User: A tryptophan sits in a loop of my target, a DUF6451 domain-containing protein from Eumetazoa, between a phenylalanine and a proline. How does my 76-residue minibinder meet this site?

Target: MLHTIWKSKQYSLRTKIRLYNSNVKSVLLYGSECWRVVESDMQKINAFHNGCLRRICRIFWPGRISNEDLYKNTNCRNVVLEIKQRRLQWLGHVLRMDQNCIPKVALRWTPPGKRKQGRPNTTWRRTVTSELKTANLTWGEAQHAAQDRTRWKQIVAALCSSRNEED

Starting binder: SKSPFTQFLDEELRAQRAYHREYMKIYRRQERERAKGMSPAVEKEIEEEFERLDEIFERVLAELVARFRKIMAAHQ

Structure prediction before any mutation:
């Protein structure tokens, strides 16, 4: 930061957004596909991301804009949907693997917890099962669908639509 | 409810709100000085205040990345 790149005078908005995405957002979202993420944490991650974008763009009251306009101006998207997409894309990879090769590291990150019954695998799997349920897919059906990469991408795109998640 | 990850997010959101409050103090001063016909010297001083705030934000982001990596490593 060692970087002077964040000075607004010398670099384009597009360049500043690219540097944020590569240096901050990518680190924050690293491994996010395996996280147990409760709704309140998702809202906090989204608020943090939007705050960073507004700061880079110097958008504050009274010049405040909606999140939708912010995303249009920065060519970004709702980070909650991006995390969900990463999780479901990774799930497709896991479901195509040999059942004895599921990476334990990818399934185990959770916040430190007290309960052994709430082990990372179980919590993550519940989150994913709930997400698949909105498309009327069981684990078995998802496993079958995941073998067709094109069909899986279509399912993920449908599940990451913001229209139905708002309700 | 107060996992290290949740605590980390709460701390970073609090820092963002503090940054916003400091930004608004500088912004309001700038608007008042514009209404008076801001001199070049005052304009430079205000720009320097914004630059100092930007440097603080950059430092906070670097610390955030380092802390997050430490939280993730503790779960290996």
């Amino acid at each position: 930061m060692l970087h002077t790149i964040w000075k607004s005078k010398q670099y384009s908005l597009r360049t500043k957004i690219r540097l944020y995405n590569s240096n901050v957002k990518s680190v924050l979202l690293y491994g996010s596909e395996c996280w147990r993420v409760v709704e309140s944490d998702m809202q906090k991650i989204n608020a943090f991301h939007n705050g960073c974008l507004r700061r880079i763009c110097r958008i504050f009251w009274p010049g405040r804009i909606s999140n939708e306009d912010l995303y249009k101006n920065t060519n970004c998207r709702n980070v909650v949907l991006e995390i969900k997409q990463r999780r479901l894309q990774w799930l497709g990879h896991v479901l195509r693997m040999d059942q004895n090769c599921i990476p334990k590291v990818a399934l185990r990150w959770t916040p430190p917890g007290k309960r052994k019954q709430g082990r990372p695998n179980t919590t993550w799997r519940r989150t994913v099962t709930s997400e698949l349920k909105t498309a009327n897919l069981t684990w078995g059906e998802a496993q079958h669908a995941a073998q067709d990469r094109t069909r899986w991408k279509q399912i993920v795109a449908a599940l990451c639509s913001s229209r139905n998640e708002e309700d | 409810s107060k996992s290290p990850f949740t605590q980390f997010l709460d701390e970073e959101l609090r820092a963002q709100r503090a940054y916003h409050r400091e930004y608004m103090k500088i912004y309001r001063r700038q608007e008042r000085e514009r209404a008076k016909g801001m001199s070049p010297a005052v304009e430079k001083e205000i720009e320097e205040e914004f630059e100092r705030l930007d440097e603080i934000f950059e430092r906070v982001l670097a610390e955030l990345v380092a802390r997050f990596r430490k939280i993730m490593a503790a779960h290996q």

Model: The structures and binding outcomes here are all predicted, and none is measured. That tryptophan is the target's W61. The binder's first helix runs from target W35 past F48 to the W61 loop, while its second lies against target W6, V27 and R55. Each mutant is compared with the template, the best design so far.

User: What happens with S3W, F5M and E12Y together?

Model: S3, in the binder's opening loop, has no steady contact. In the first helix, F5 touches target W35, D41 and I45, and E12 touches target F48. The mutant is a far better predicted binder and becomes the template. The pose shifts: W3 meets target W35 and P111, M5 meets target L28 and W35, and Y12 lies against target F48. Aromatic rings plausibly suit these nonpolar surfaces better than serine and glutamate, but no mutation can be credited alone.

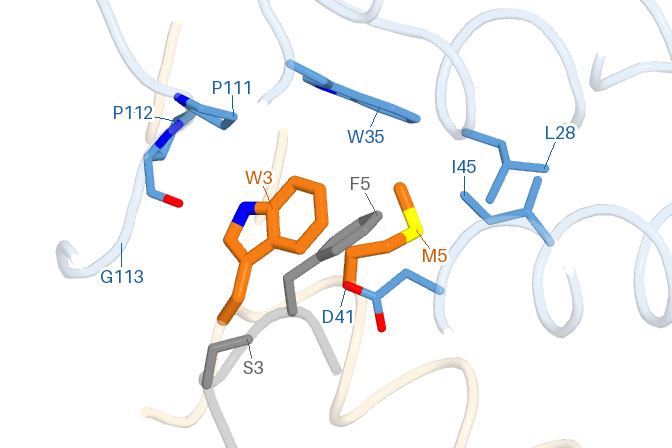
F5M and S3W near target L28, W35 and P111, with old side chains gray, new ones orange and target residues blue. In every panel, a dashed line is a polar contact in that particular model; the discussion ignores those that don't recur across predictions.

User: And D54S?

Model: D54, in the second helix, forms salt bridges with target R55 and R58. The mutant ranks worse. Serine hydrogen-bonds to target R55, and binder E58 picks up target R58, but this apparently cannot replace a negative charge beside the arginines.

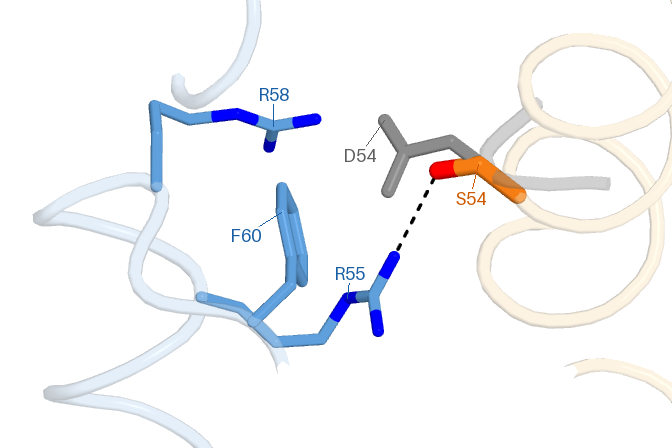
D54S beside target R55 and R58.

User: What about P4N with Y23R?

Model: P4 grazes target P112. Y23 rests on target F60 and W61 and hydrogen-bonds to the latter's backbone. The ranking is about the same, so the template stays. N4 has no steady partner, while R23 keeps both the packing and the bond, suggesting that another long hydrogen-bond donor can serve here.

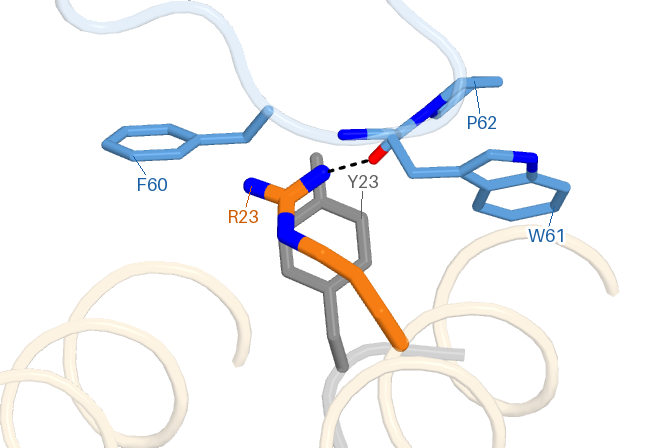
Y23R beside target F60, W61 and P62.

User: How do M5A, L9I and V65L fare?

Model: M5 touches target L28 and W35, L9 target K44 and I45, and V65, in the second helix, target V24. This combination is predicted to bind worse. A5 hardly reaches target L28, I9 meets target L28, K44 and F48, and L65 stays on target V24. Losing methionine's nonpolar bulk is a plausible cause, though it is not isolated.

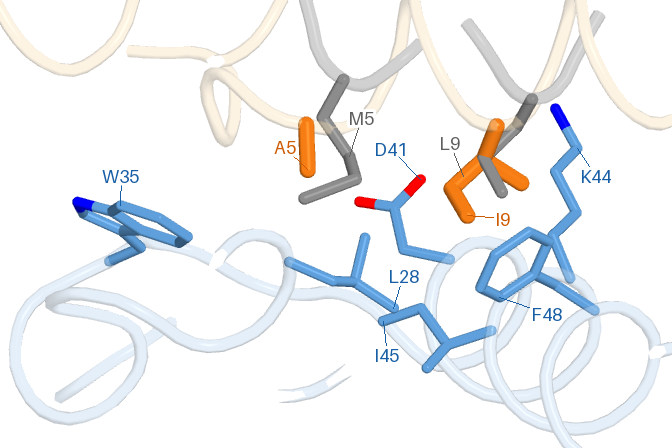
L9I and M5A near target L28, W35, K44 and F48.

User: Suppose Y19F, R59S and V65P are combined.

Model: Y19 only brushes target R55 and F60 in this template, R59 brushes target H3, and V65 sits on target V24. The result is a poorer predicted binder. In a shifted pose, F19 lies on target R55, S59 remains peripheral, and P65 meets target L2, N23 and V24. Proline may strain the second helix despite those contacts, and the missing tyrosine hydroxyl could also matter.

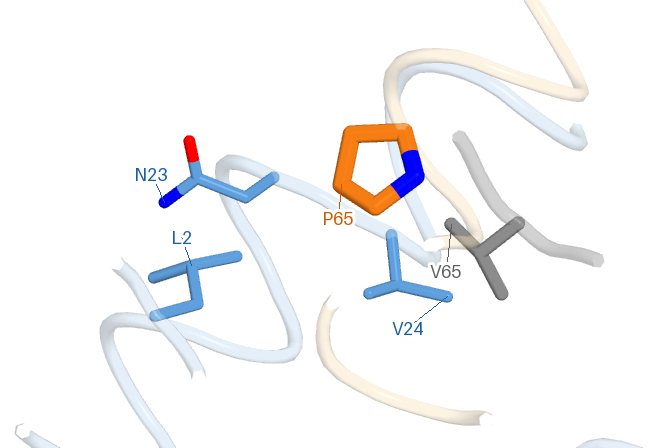
V65P near target L2, N23 and V24, with the old binder laid onto the new pose.

User: What does L13F do alone?

Model: L13, in the first helix, leans on target K44. The mutant ranks better and becomes the template. F13 keeps that contact and reaches target A47, while binder E58 gains a salt bridge to target R58. The larger ring probably covers more of the lysine's carbon chain and the small alanine nearby.

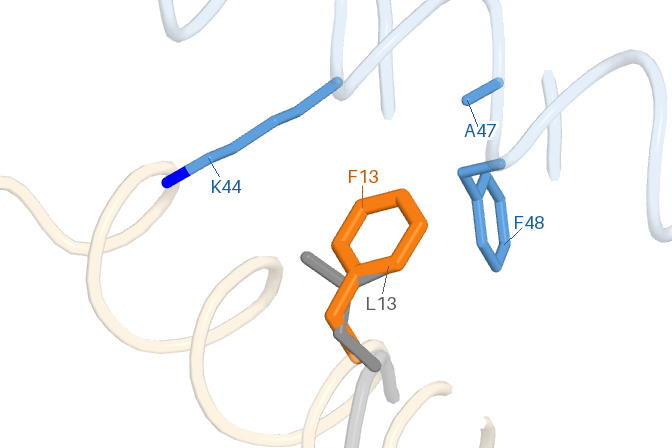
L13F beside target K44, A47 and F48.

User: How about Y19R, R69Q and Q76N?

Model: Y19 now packs against target R55 and hydrogen-bonds to it. R69 touches target V27, and the terminal Q76 touches target Y30. The mutant is predicted to bind far worse. No reliable pose emerges, so its contacts cannot be read. An arginine facing target R55 might be repelled, but either other mutation could contribute.

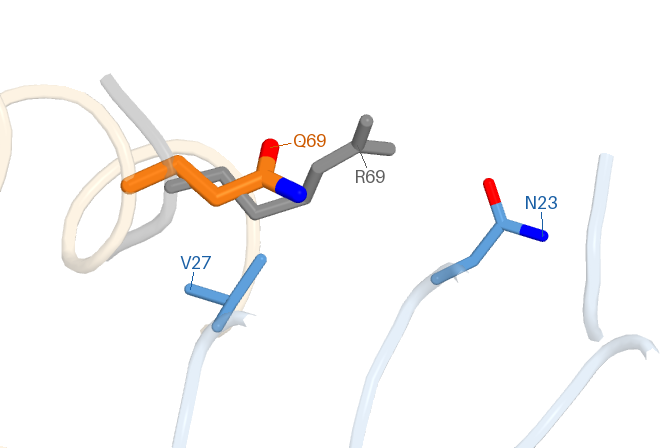
R69Q near target N23 and V27.

User: And Q76H?

Model: Q76 rests against target Y30. Predicted binding is essentially unchanged, and the template stays. Histidine keeps the contact and adds a hydrogen bond, which may be worth little at an exposed chain end.

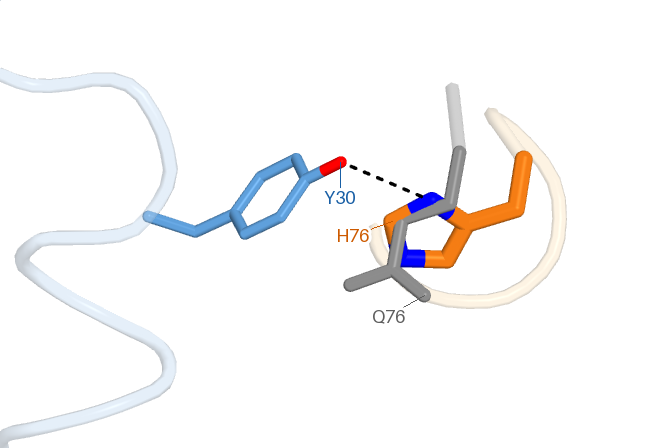
Q76H beside target Y30.

User: What comes of I71V?

Model: I71, in the second helix, has no steady target contact. The mutant ranks about level with the template, which is kept. Valine also stays clear of the target, probably explaining the indifference, although binder W3 loses touch with target D41.

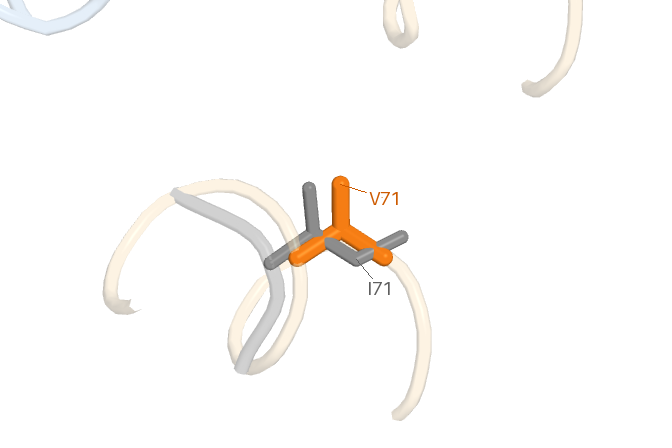
I71V, with no target residue close enough to be drawn.

User: Take P4E, E51D and L61F together.

Model: P4 has no steady partner here, E51 grazes target K7, and L61, in the second helix, packs against target W6 and F48. This is a far poorer predicted binder, with no dependable placement on the target. Phenylalanine might crowd the space by those aromatic rings, but the cause remains unresolved.

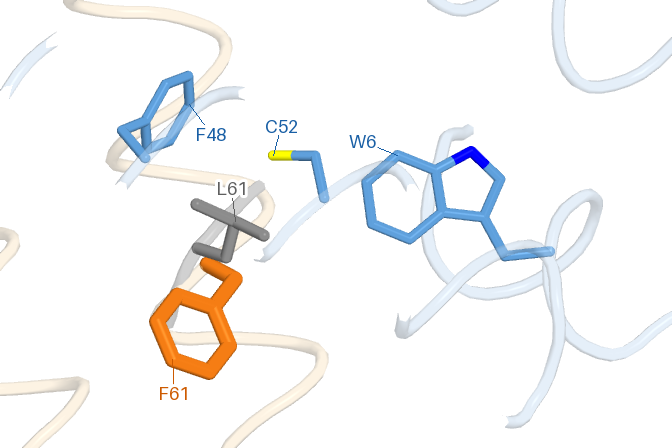
L61F near target W6, F48 and C52, with the mutant laid onto the earlier design's pose.

User: What about T6S, Y27R and E58D?

Model: T6 skims target D41, and Y27 lies on target W61 and P62. E58 packs against target W6 and R55 and forms salt bridges with target R55 and R58. The mutant ranks far worse. S6 has no steady contact, R27 scarcely reaches the loop, and the shorter D58 keeps the salt bridges but loses the packing. Binder Y19 also loses its hydrogen bond. Reduced packing at 27 and 58 is a likely reason, though their shares are unknown.

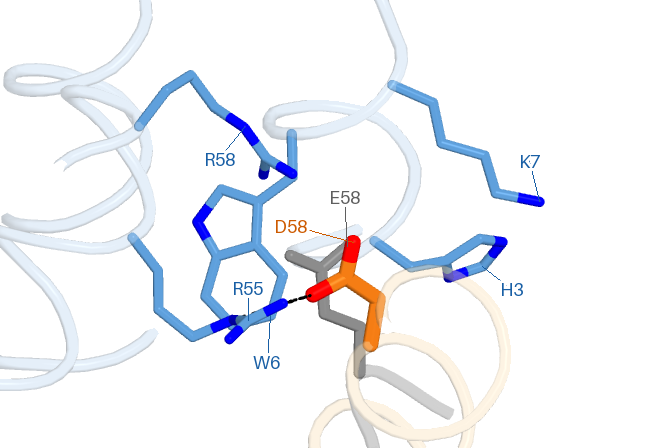
E58D near target W6, R55 and R58.

User: And Y19L by itself?

Model: Y19 lies along target R55 and hydrogen-bonds to it. With leucine, the design is predicted to bind worse. L19 hardly touches the arginine, binder D54 loses its bridge to it, and binder Y23 and Y27 slip off target W61. Tyrosine's reach and hydroxyl seem to steady this region, consistent with the earlier mutants carrying phenylalanine or arginine there.

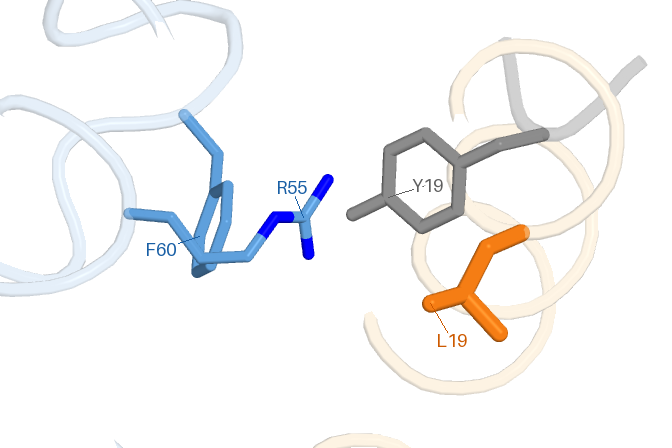
Y19L beside target R55 and F60.

User: How does W3S with Y23F turn out?

Model: W3 touches target W35 and D41. Y23 packs against target F60 and W61 and bonds to the loop's backbone. The pair ranks far worse, and the complex cannot be modelled with confidence. Serine removes a large ring, and phenylalanine lacks the donor that tyrosine and arginine share, so either end of the helix may lose its hold.

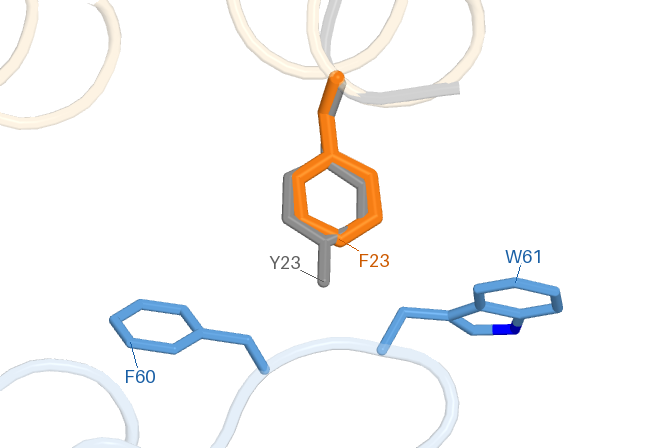
Y23F near target F60 and W61, with the mutant laid onto the earlier design's pose.

User: What about F68L and A74P?

Model: F68, in the second helix, touches target V27, while A74, in the closing loop, has no steady contact. The mutant is a better predicted binder and becomes the template. L68 stays on target V27, and P74 remains off the target. Binder R69 gains a hydrogen bond to target N23's backbone, binder M72 reaches target W35, and binder A73 meets target Y30. A smaller side chain or a stiffer tail may let this end settle closer.

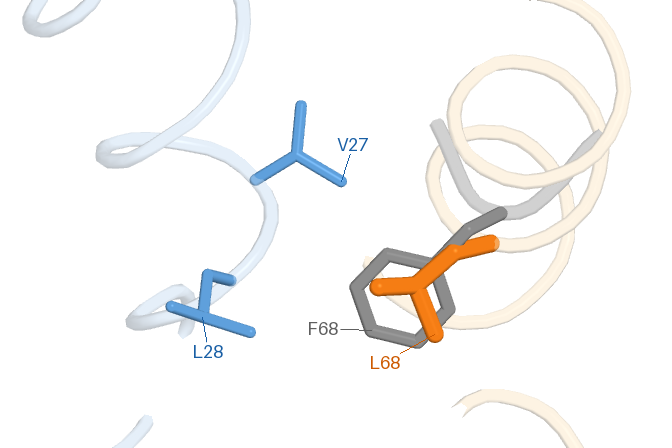
F68L beside target V27 and L28.

User: And F8W, D10N and Y27L?

Model: All are in the first helix: F8 sits on target F48, D10 brushes target K44, and Y27 covers target W61 and P62. The mutant is predicted to bind far worse and yields no trustworthy pose. Crowding at 8, lost charge at 10 or the missing ring at 27 could each be responsible.

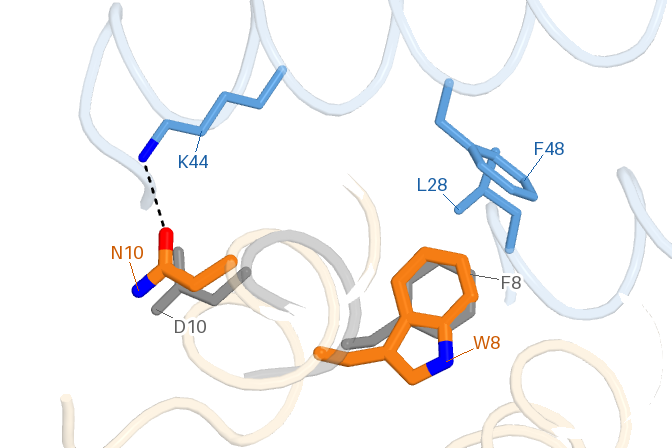
F8W and D10N near target L28, K44 and F48.

User: What happens with S1Q, L9Y and M24L?

Model: S1 grazes target Q117, L9 packs against target K44 and I45, and M24 touches target W61. The mutant ranks worse. Q1 has no steady contact, L24 stays on target W61, and Y9 spreads onto target L28 and F48 as well. However, binder M5 loses target W35 and I45, and binder M72 loses target W35, so the bulky tyrosine may displace useful packing.

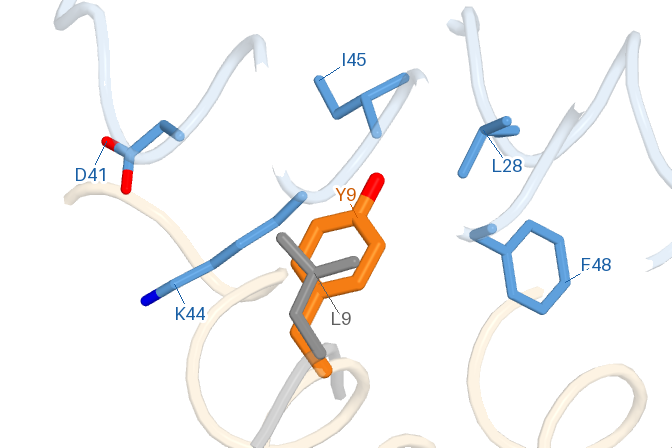
L9Y among target L28, K44, I45 and F48.

User: Which design comes out best overall?

Model: The one carrying S3W, F5M, E12Y, L13F, F68L and A74P. It is a far better predicted binder than the start, with a confidently modelled interface.

Final binder: SKWPMTQFLDEYFRAQRAYHREYMKIYRRQERERAKGMSPAVEKEIEEEFERLDEIFERVLAELVARLRKIMAPHQ

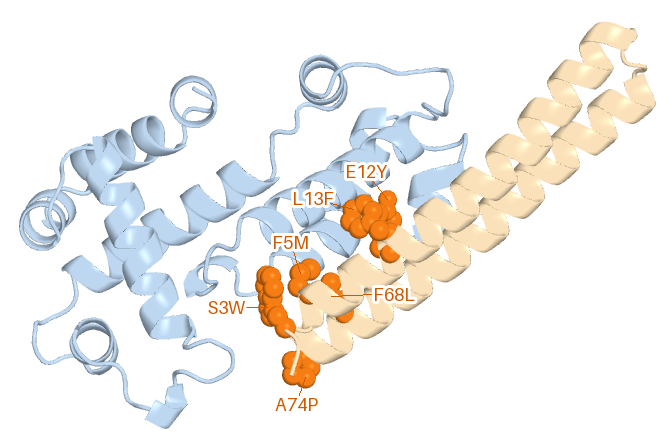
The whole final complex, with the target pale blue, the binder pale orange and side chains that differ from the start as orange spheres.

User: What does this target want from a binder?

Model: The predictions favor broad nonpolar coverage: binder W3 and M5 on target W35, F8, Y12 and L61 around target F48, and L9 and F13 along target K44. Binder L68 and M72 extend it over target V27, Y30 and W35.

Around target R55 and R58, they favor acidic side chains at binder 54 and 58, with tyrosine at 19. At the target's W61 loop, they favor a long hydrogen-bond donor at binder 23 and tyrosine at 27. Single mutations support F13, Y19 and D54 directly, while the other preferences rest on contacts and combined mutations. Binder positions 71 and 76 tolerate the changes tried.

The predictions argue against serine at 54 and leucine at 19. More tentatively, they disfavor shrinking 3, 5 or 58, enlarging 8, 9 or 61, losing the ring at 27, and placing proline within the second helix.